# Side-chain replacements in a nanobody against a Rhizobium DUF982 protein

The target was a DUF982 domain-containing protein from Rhizobium, possibly a single domain of it.

Target sequence: MSAIGWLVVLVERNQAVYIIASAEDALDLLFSDWPVNSGLPFILAMEACGGAATGAVTEEEAQFAFLAAAMDARVPFDFPK

Starting nanobody (numbered sequentially, not by an antibody scheme): QVQLVETGGGLVQAGGSLRLSCAASGNISDANALGWYRQAPGKQRELVAAIIEGDRALYADSVQGRFTISRDNAKNAVYLQMNSLTPEDTAVYFCNAILVFSLIDLDWADYWGQGTQVTVSS

Predicted structure:
Amino acid sequence: MSAIGWLVVLVERNQAVYIIASAEDALDLLFSDWPVNSGLPFILAMEACGGAATGAVTEEEAQFAFLAAAMDARVPFDFPK
Amino acid sequence: QVQLVETGGGLVQAGGSLRLSCAASGNISDANALGWYRQAPGKQRELVAAIIEGDRALYADSVQGRFTISRDNAKNAVYLQMNSLTPEDTAVYFCNAILVFSLIDLDWADYWGQGTQVTVSS
């Protein structure tokens, strides 16, 4: 089940596939297993996903920031069929 | 391999509109993400808008309500309609496509166009 406003996305990191169904899931991945730990897209994603987890930012805004960080870091993602 | 070519940039007065087009040399109908980025002088390139999972559009806060991303699978093209332009929208705009060929093999590619200049005068 995904958060309202968040489209479930599958993200590959280090030969594992993560199911990202919310800003909370995205924040966990950004914190624990992301290929970079700096740069504007990464920082904005951390801030937006953290803000969505507390209700300060919408899930849609957080998903935009997360996908921007994935694109910037060259982290591939796909969608469930 | 896919080549992306942006057109439609130019000089426009503040408050005006432009429509950017991105033509692809290969099939992008199955792209995982189609996007427009921009890079203003002295700034980092930023994601402006993206289409994910076919038709779901996402936008940066700074362009929400003013810009519309769309695609035409028959023409193998992606578009960005830009309304209510301000000088802060001045940048080189780049088209991007992300294709995932094999989930198991993690076989994927991202493709970028050369960019088209948009200049908004006050």

All structures, and all verdicts on whether binding rose, fell or held, came from computation rather than measurement.

## I52L and L106I

Predicted binding was reduced relative to the starting design, the initial reference. In CDR2, I52 had packed against target L7, L67 and F79, while L106 in CDR3 had touched target E12. The variant could not be placed reliably on the target. Leucine and isoleucine differ only in branching, so shape may have mattered at either site.

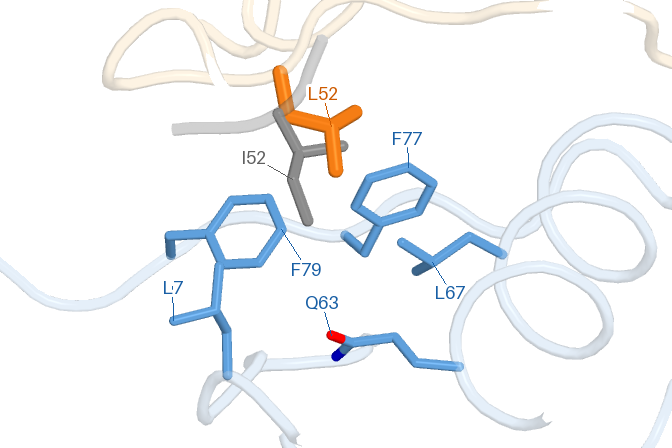
I52L near target L7, L67 and F79, with the old side chain gray, the new one orange and target residues blue. Here and below, any dashes link polar atoms that lie close in one sampled model; only those that persist from model to model count as bonds in the text.

## N32V

The predicted effect was strongly negative, and the binding mode became uncertain. N32 in CDR1 had hydrogen-bonded to target D78 and the backbone of target F77. Valine's side chain cannot form such bonds, which probably explained the loss.

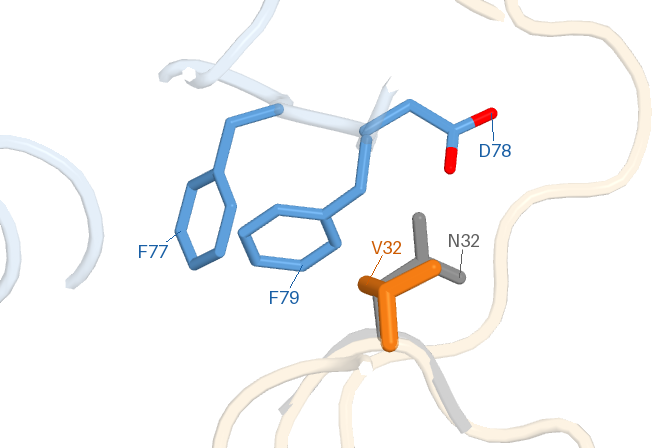
N32V laid onto the reference pose, beside target F77, D78 and F79.

## I52M and E53D

This pair came out far behind in the prediction, with no dependable pose. Both CDR2 residues had rested on target L7 and F79, and I52 also on target L67. Flexible methionine may have fitted this hydrophobic patch poorly, or the shorter aspartate may have held its charge too near it.

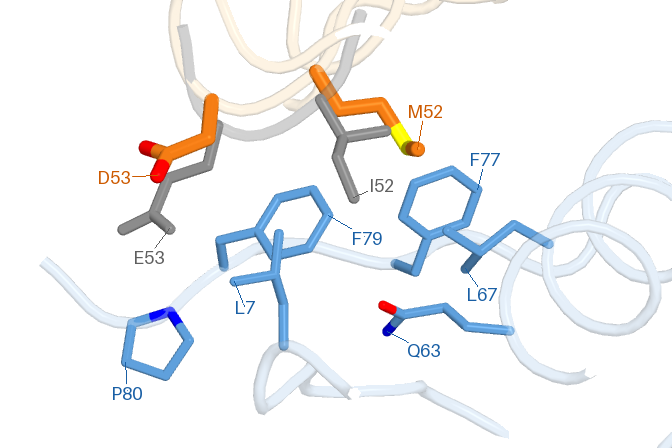
I52M and E53D with target L7, L67, F77 and F79.

## E53G

Predicted binding was greatly improved. E53 had lain against target L7 and F79, which glycine only grazed. New packing appeared elsewhere: binder N32 on target F79, binder L58 on target Q63, and binder V100 on target D78. Removing a charged side chain from a nonpolar surface may have let the loops settle better. This variant became the reference.

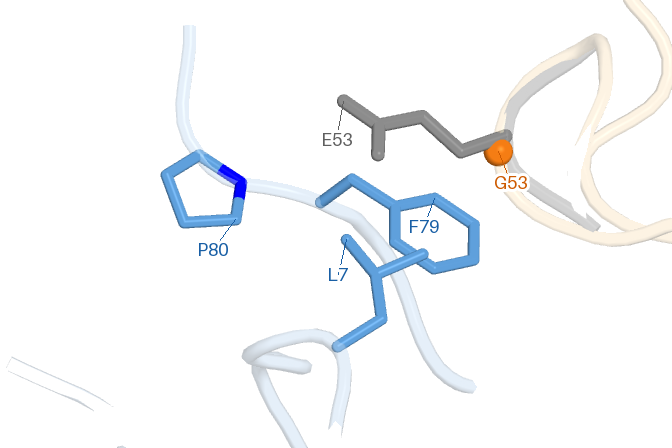
E53G beside target L7, F79 and P80.

## G53R and V100Y

The variant was expected to be a much weaker binder, and its placement was unresolved. Arginine put bulk and charge where G53 had skimmed target L7 and F79. In CDR3, a large tyrosine ring replaced the compact valine lying on target D78. Either could have crowded the interface.

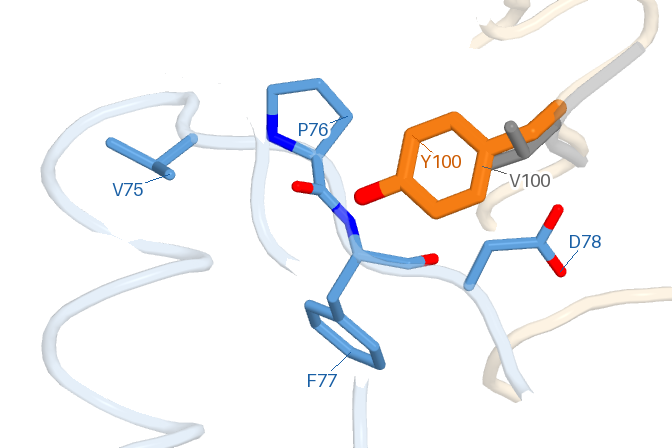
V100Y laid onto the reference pose, near target P76, F77 and D78.

## A50D

This CDR2 replacement was predicted to be highly deleterious, leaving no trustworthy pose. A50 had made no lasting target contact, so no lost interaction accounted for the result. A carboxylate may have been hard to accommodate so near the hydrophobic interface.

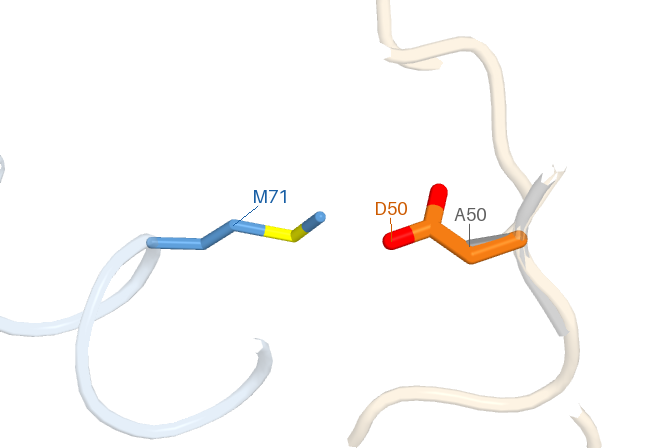
A50D laid onto the reference pose, with target M71.

## N32Q and I52S

Predicted binding fell sharply, and no clear binding mode emerged. Glutamine kept the amide with which N32 had bonded to target F77 and D78, but its extra length may have misaligned it. Serine removed most of the hydrocarbon that I52 had pressed against target L7, L67 and F79. Their effects could not be separated.

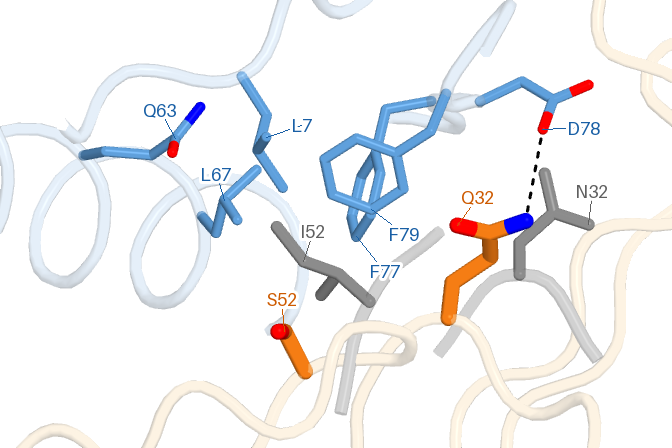
N32Q and I52S with target L7, L67, F77, D78 and F79.

## A57I

The variant finished far behind in the prediction and could not be positioned with confidence. A57 in CDR2 had only brushed target E60, so its contacts explained little. A larger side chain may have disturbed the loop itself.

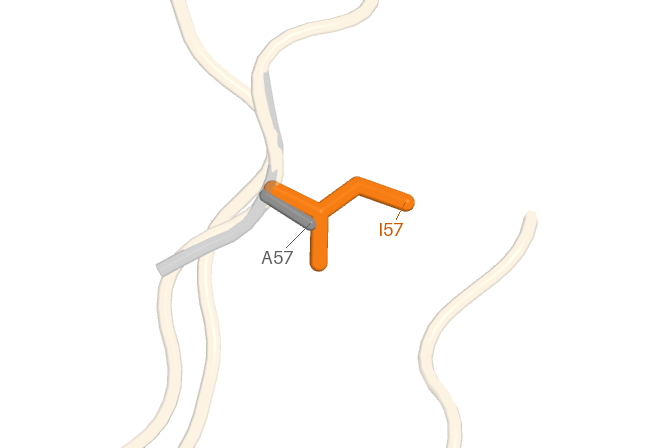
A57I, with no target residue close enough to draw.

## I104S

The predicted effect was negative. I104 in CDR3 had packed against target Q15, whereas the small, polar serine kept no consistent contact. The isoleucine's nonpolar surface had apparently been useful there.

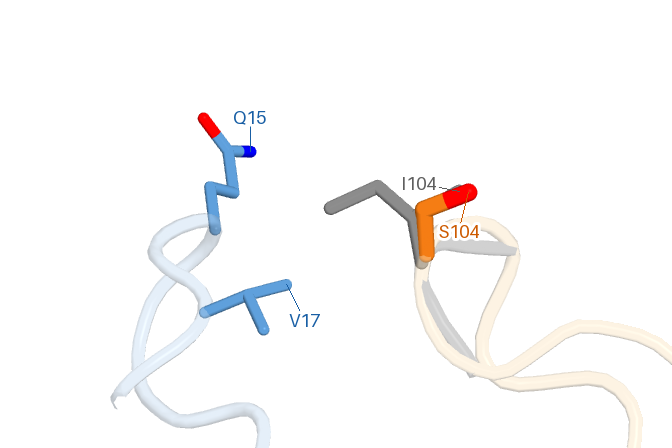
I104S near target Q15 and V17.

## A57L

Predicted binding was greatly reduced. Like alanine, leucine made only glancing contact with target E60, leaving the drop unexplained by the interface. Together with A57I, this suggested that the position tolerated bulk poorly.

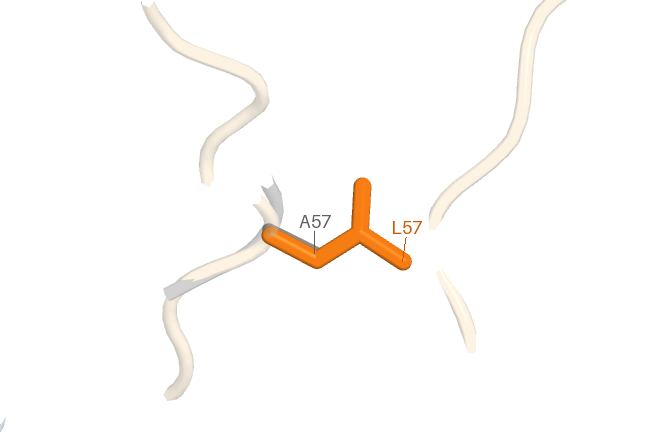
A57L, with no target residue within drawing range.

## D110Q

The replacement was predicted to be strongly deleterious, and the pose became unreliable. D110 in CDR3 had formed a salt bridge with target R74. Glutamine is polar but uncharged, so the lost charge pairing was the likely cause.

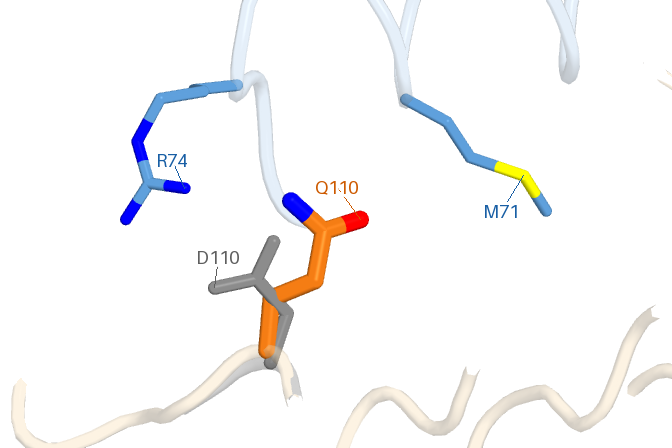
D110Q laid onto the reference pose, near target M71 and R74.

## G54E

This variant was expected to be a stronger binder. Neither glycine nor glutamate at this CDR2 position touched the target consistently, but binder I52 gained packing on target F77. The benefit was probably indirect, perhaps through the loop's conformation. G54E joined E53G in the reference.

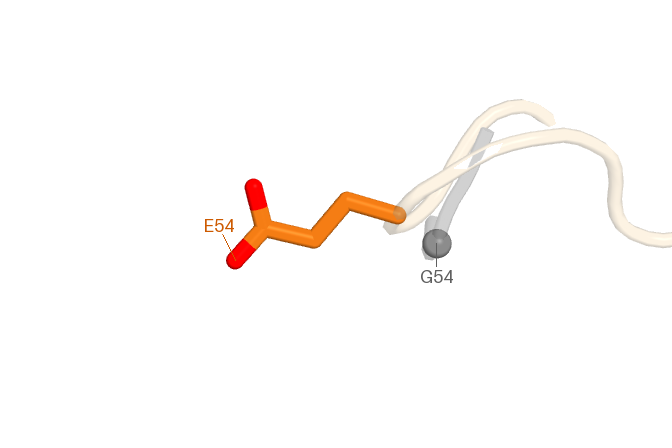
G54E, with no target residue near enough to show.

## I98L and L106S

These CDR3 replacements came out ahead in the prediction. I98 had packed only on target M71, while leucine also reached target P76 and F77. S106 gave up the contact of L106 with target E12, and binder L47 lost its own with target M71. Broader hydrophobic packing at 98 was a plausible explanation, although neither replacement was tested alone. Both were carried into the reference.

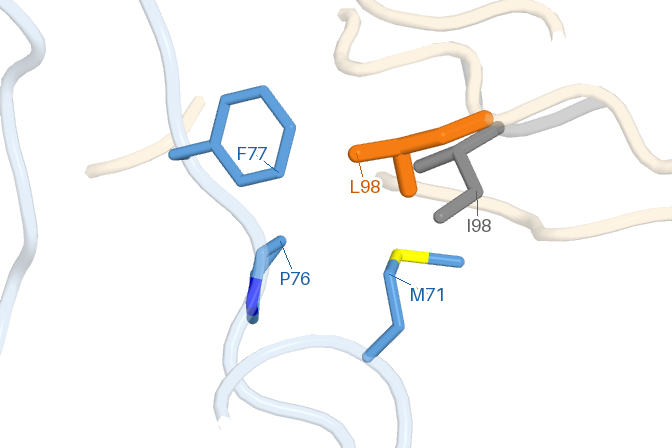
I98L with target M71, P76 and F77.

## L58W and D110G

The predicted effect was heavily negative, with no well-defined pose. L58 in CDR2 had lain against E60, Q63 and F64 of a target helix, where tryptophan may have been too large. Glycine at 110 removed the charge that paired with target R74. Given the D110Q result, that loss alone might have sufficed.

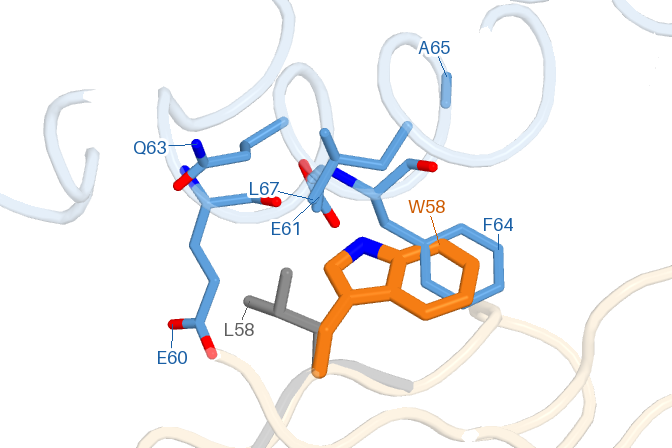
L58W laid onto the reference pose, near target E60, Q63, F64 and L67.

## G53V

Predicted binding dropped steeply. Valine packed on target L7 and F79, where glycine had by then only grazed F79. Binder Y37 gained contact with target M71, and binder L103 with target V17. However, binder N32 lost target F79, binder L58 lost target E60, and binder I52 shifted from target F77 to F79. Filling the space seemed to displace more useful interactions.

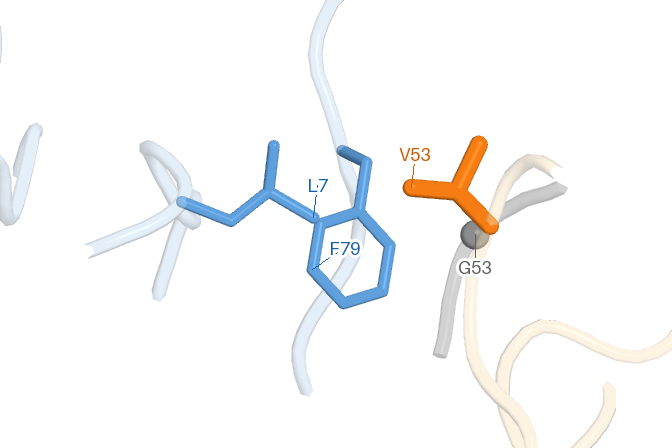
G53V beside target L7 and F79.

## G53M

This variant too was expected to be a far weaker binder. Methionine packed on target L7 and F79, binder Y37 reached target M71, and binder Q44 hydrogen-bonded to the backbone of target L40. Again binder N32 lost target F79 and binder I52 traded target F77 for F79. Binder R56 also lost its hydrogen bond to the backbone of target G5. Since uncharged valine and methionine both fared worse than glycine, size appeared to matter here as well as charge.

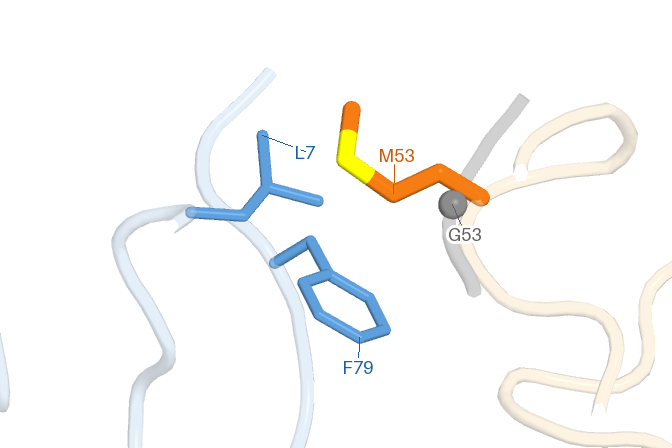
G53M beside target L7 and F79.

## A57L in the updated reference

Leucine at 57 was again predicted to be highly deleterious. It still scarcely reached target E60, and binder I52 gained packing on target F79. These contacts did not explain the result, but the penalty had persisted through changes in both CDR2 and CDR3.

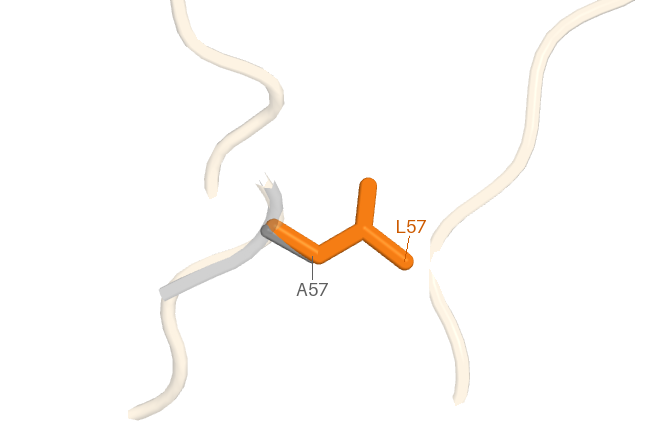
A57L, with no target residue close enough to appear.

## L58I

The variant came out behind in the prediction. L58 had spanned target E60, Q63 and F64, whereas isoleucine kept only F64. Branching nearer the backbone probably left it covering less of the helix.

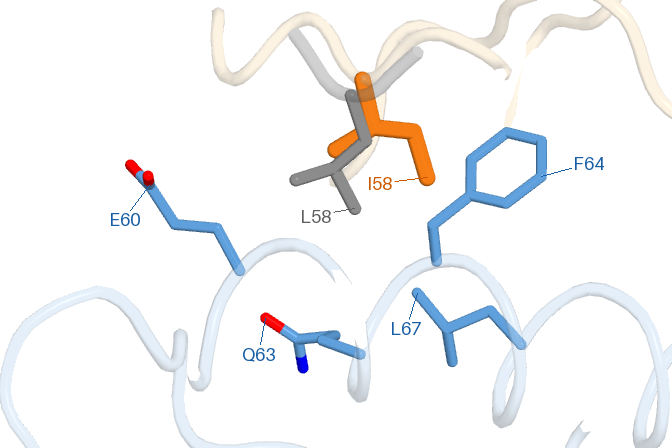
L58I with target E60, Q63, F64 and L67.

## The final design

The best design carried E53G, G54E, I98L and L106S. It had a confidently modelled interface and came out far ahead of the start in the prediction.

Final sequence: QVQLVETGGGLVQAGGSLRLSCAASGNISDANALGWYRQAPGKQRELVAAIIGEDRALYADSVQGRFTISRDNAKNAVYLQMNSLTPEDTAVYFCNALLVFSLIDSDWADYWGQGTQVTVSS

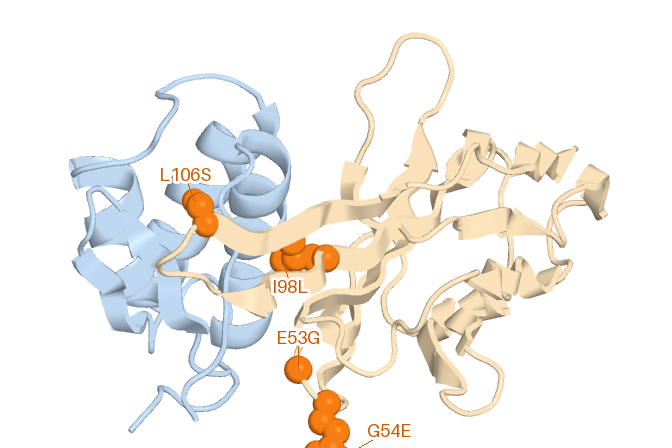
The final complex, with the target pale blue, the binder pale orange and side chains that differ from the start as orange spheres.

## What the predictions favor against this target

The predictions favor nonpolar side chains of the right shape on the target's hydrophobic face. Binder I52 covered target L7, L67 and F77, although it was never replaced alone. At binder 58, leucine suited the helix around target F64 better than isoleucine. Binder L98, introduced together with S106, covered target M71, P76 and F77, and isoleucine was preferred to serine at binder 104. Binder A33, L47, A60, L103 and W108 supplied further packing but were not varied.

Polar partners are favored at specific sites: asparagine at binder 32 for target D78 and the F77 backbone, and aspartate at binder 110 for target R74. Binder R56 also bonded to the target's G5 backbone, though its importance went untested.

In CDR2, the predictions favor glycine at 53, alanine at 50 and 57, and glutamate over glycine at 54. They argue against filling the space at 53, adding bulk at 57, placing an acid at 50, or stripping the polar groups from 32 and 110. Extra contact at one position did not ensure better predicted binding, so each replacement is best judged across the whole interface.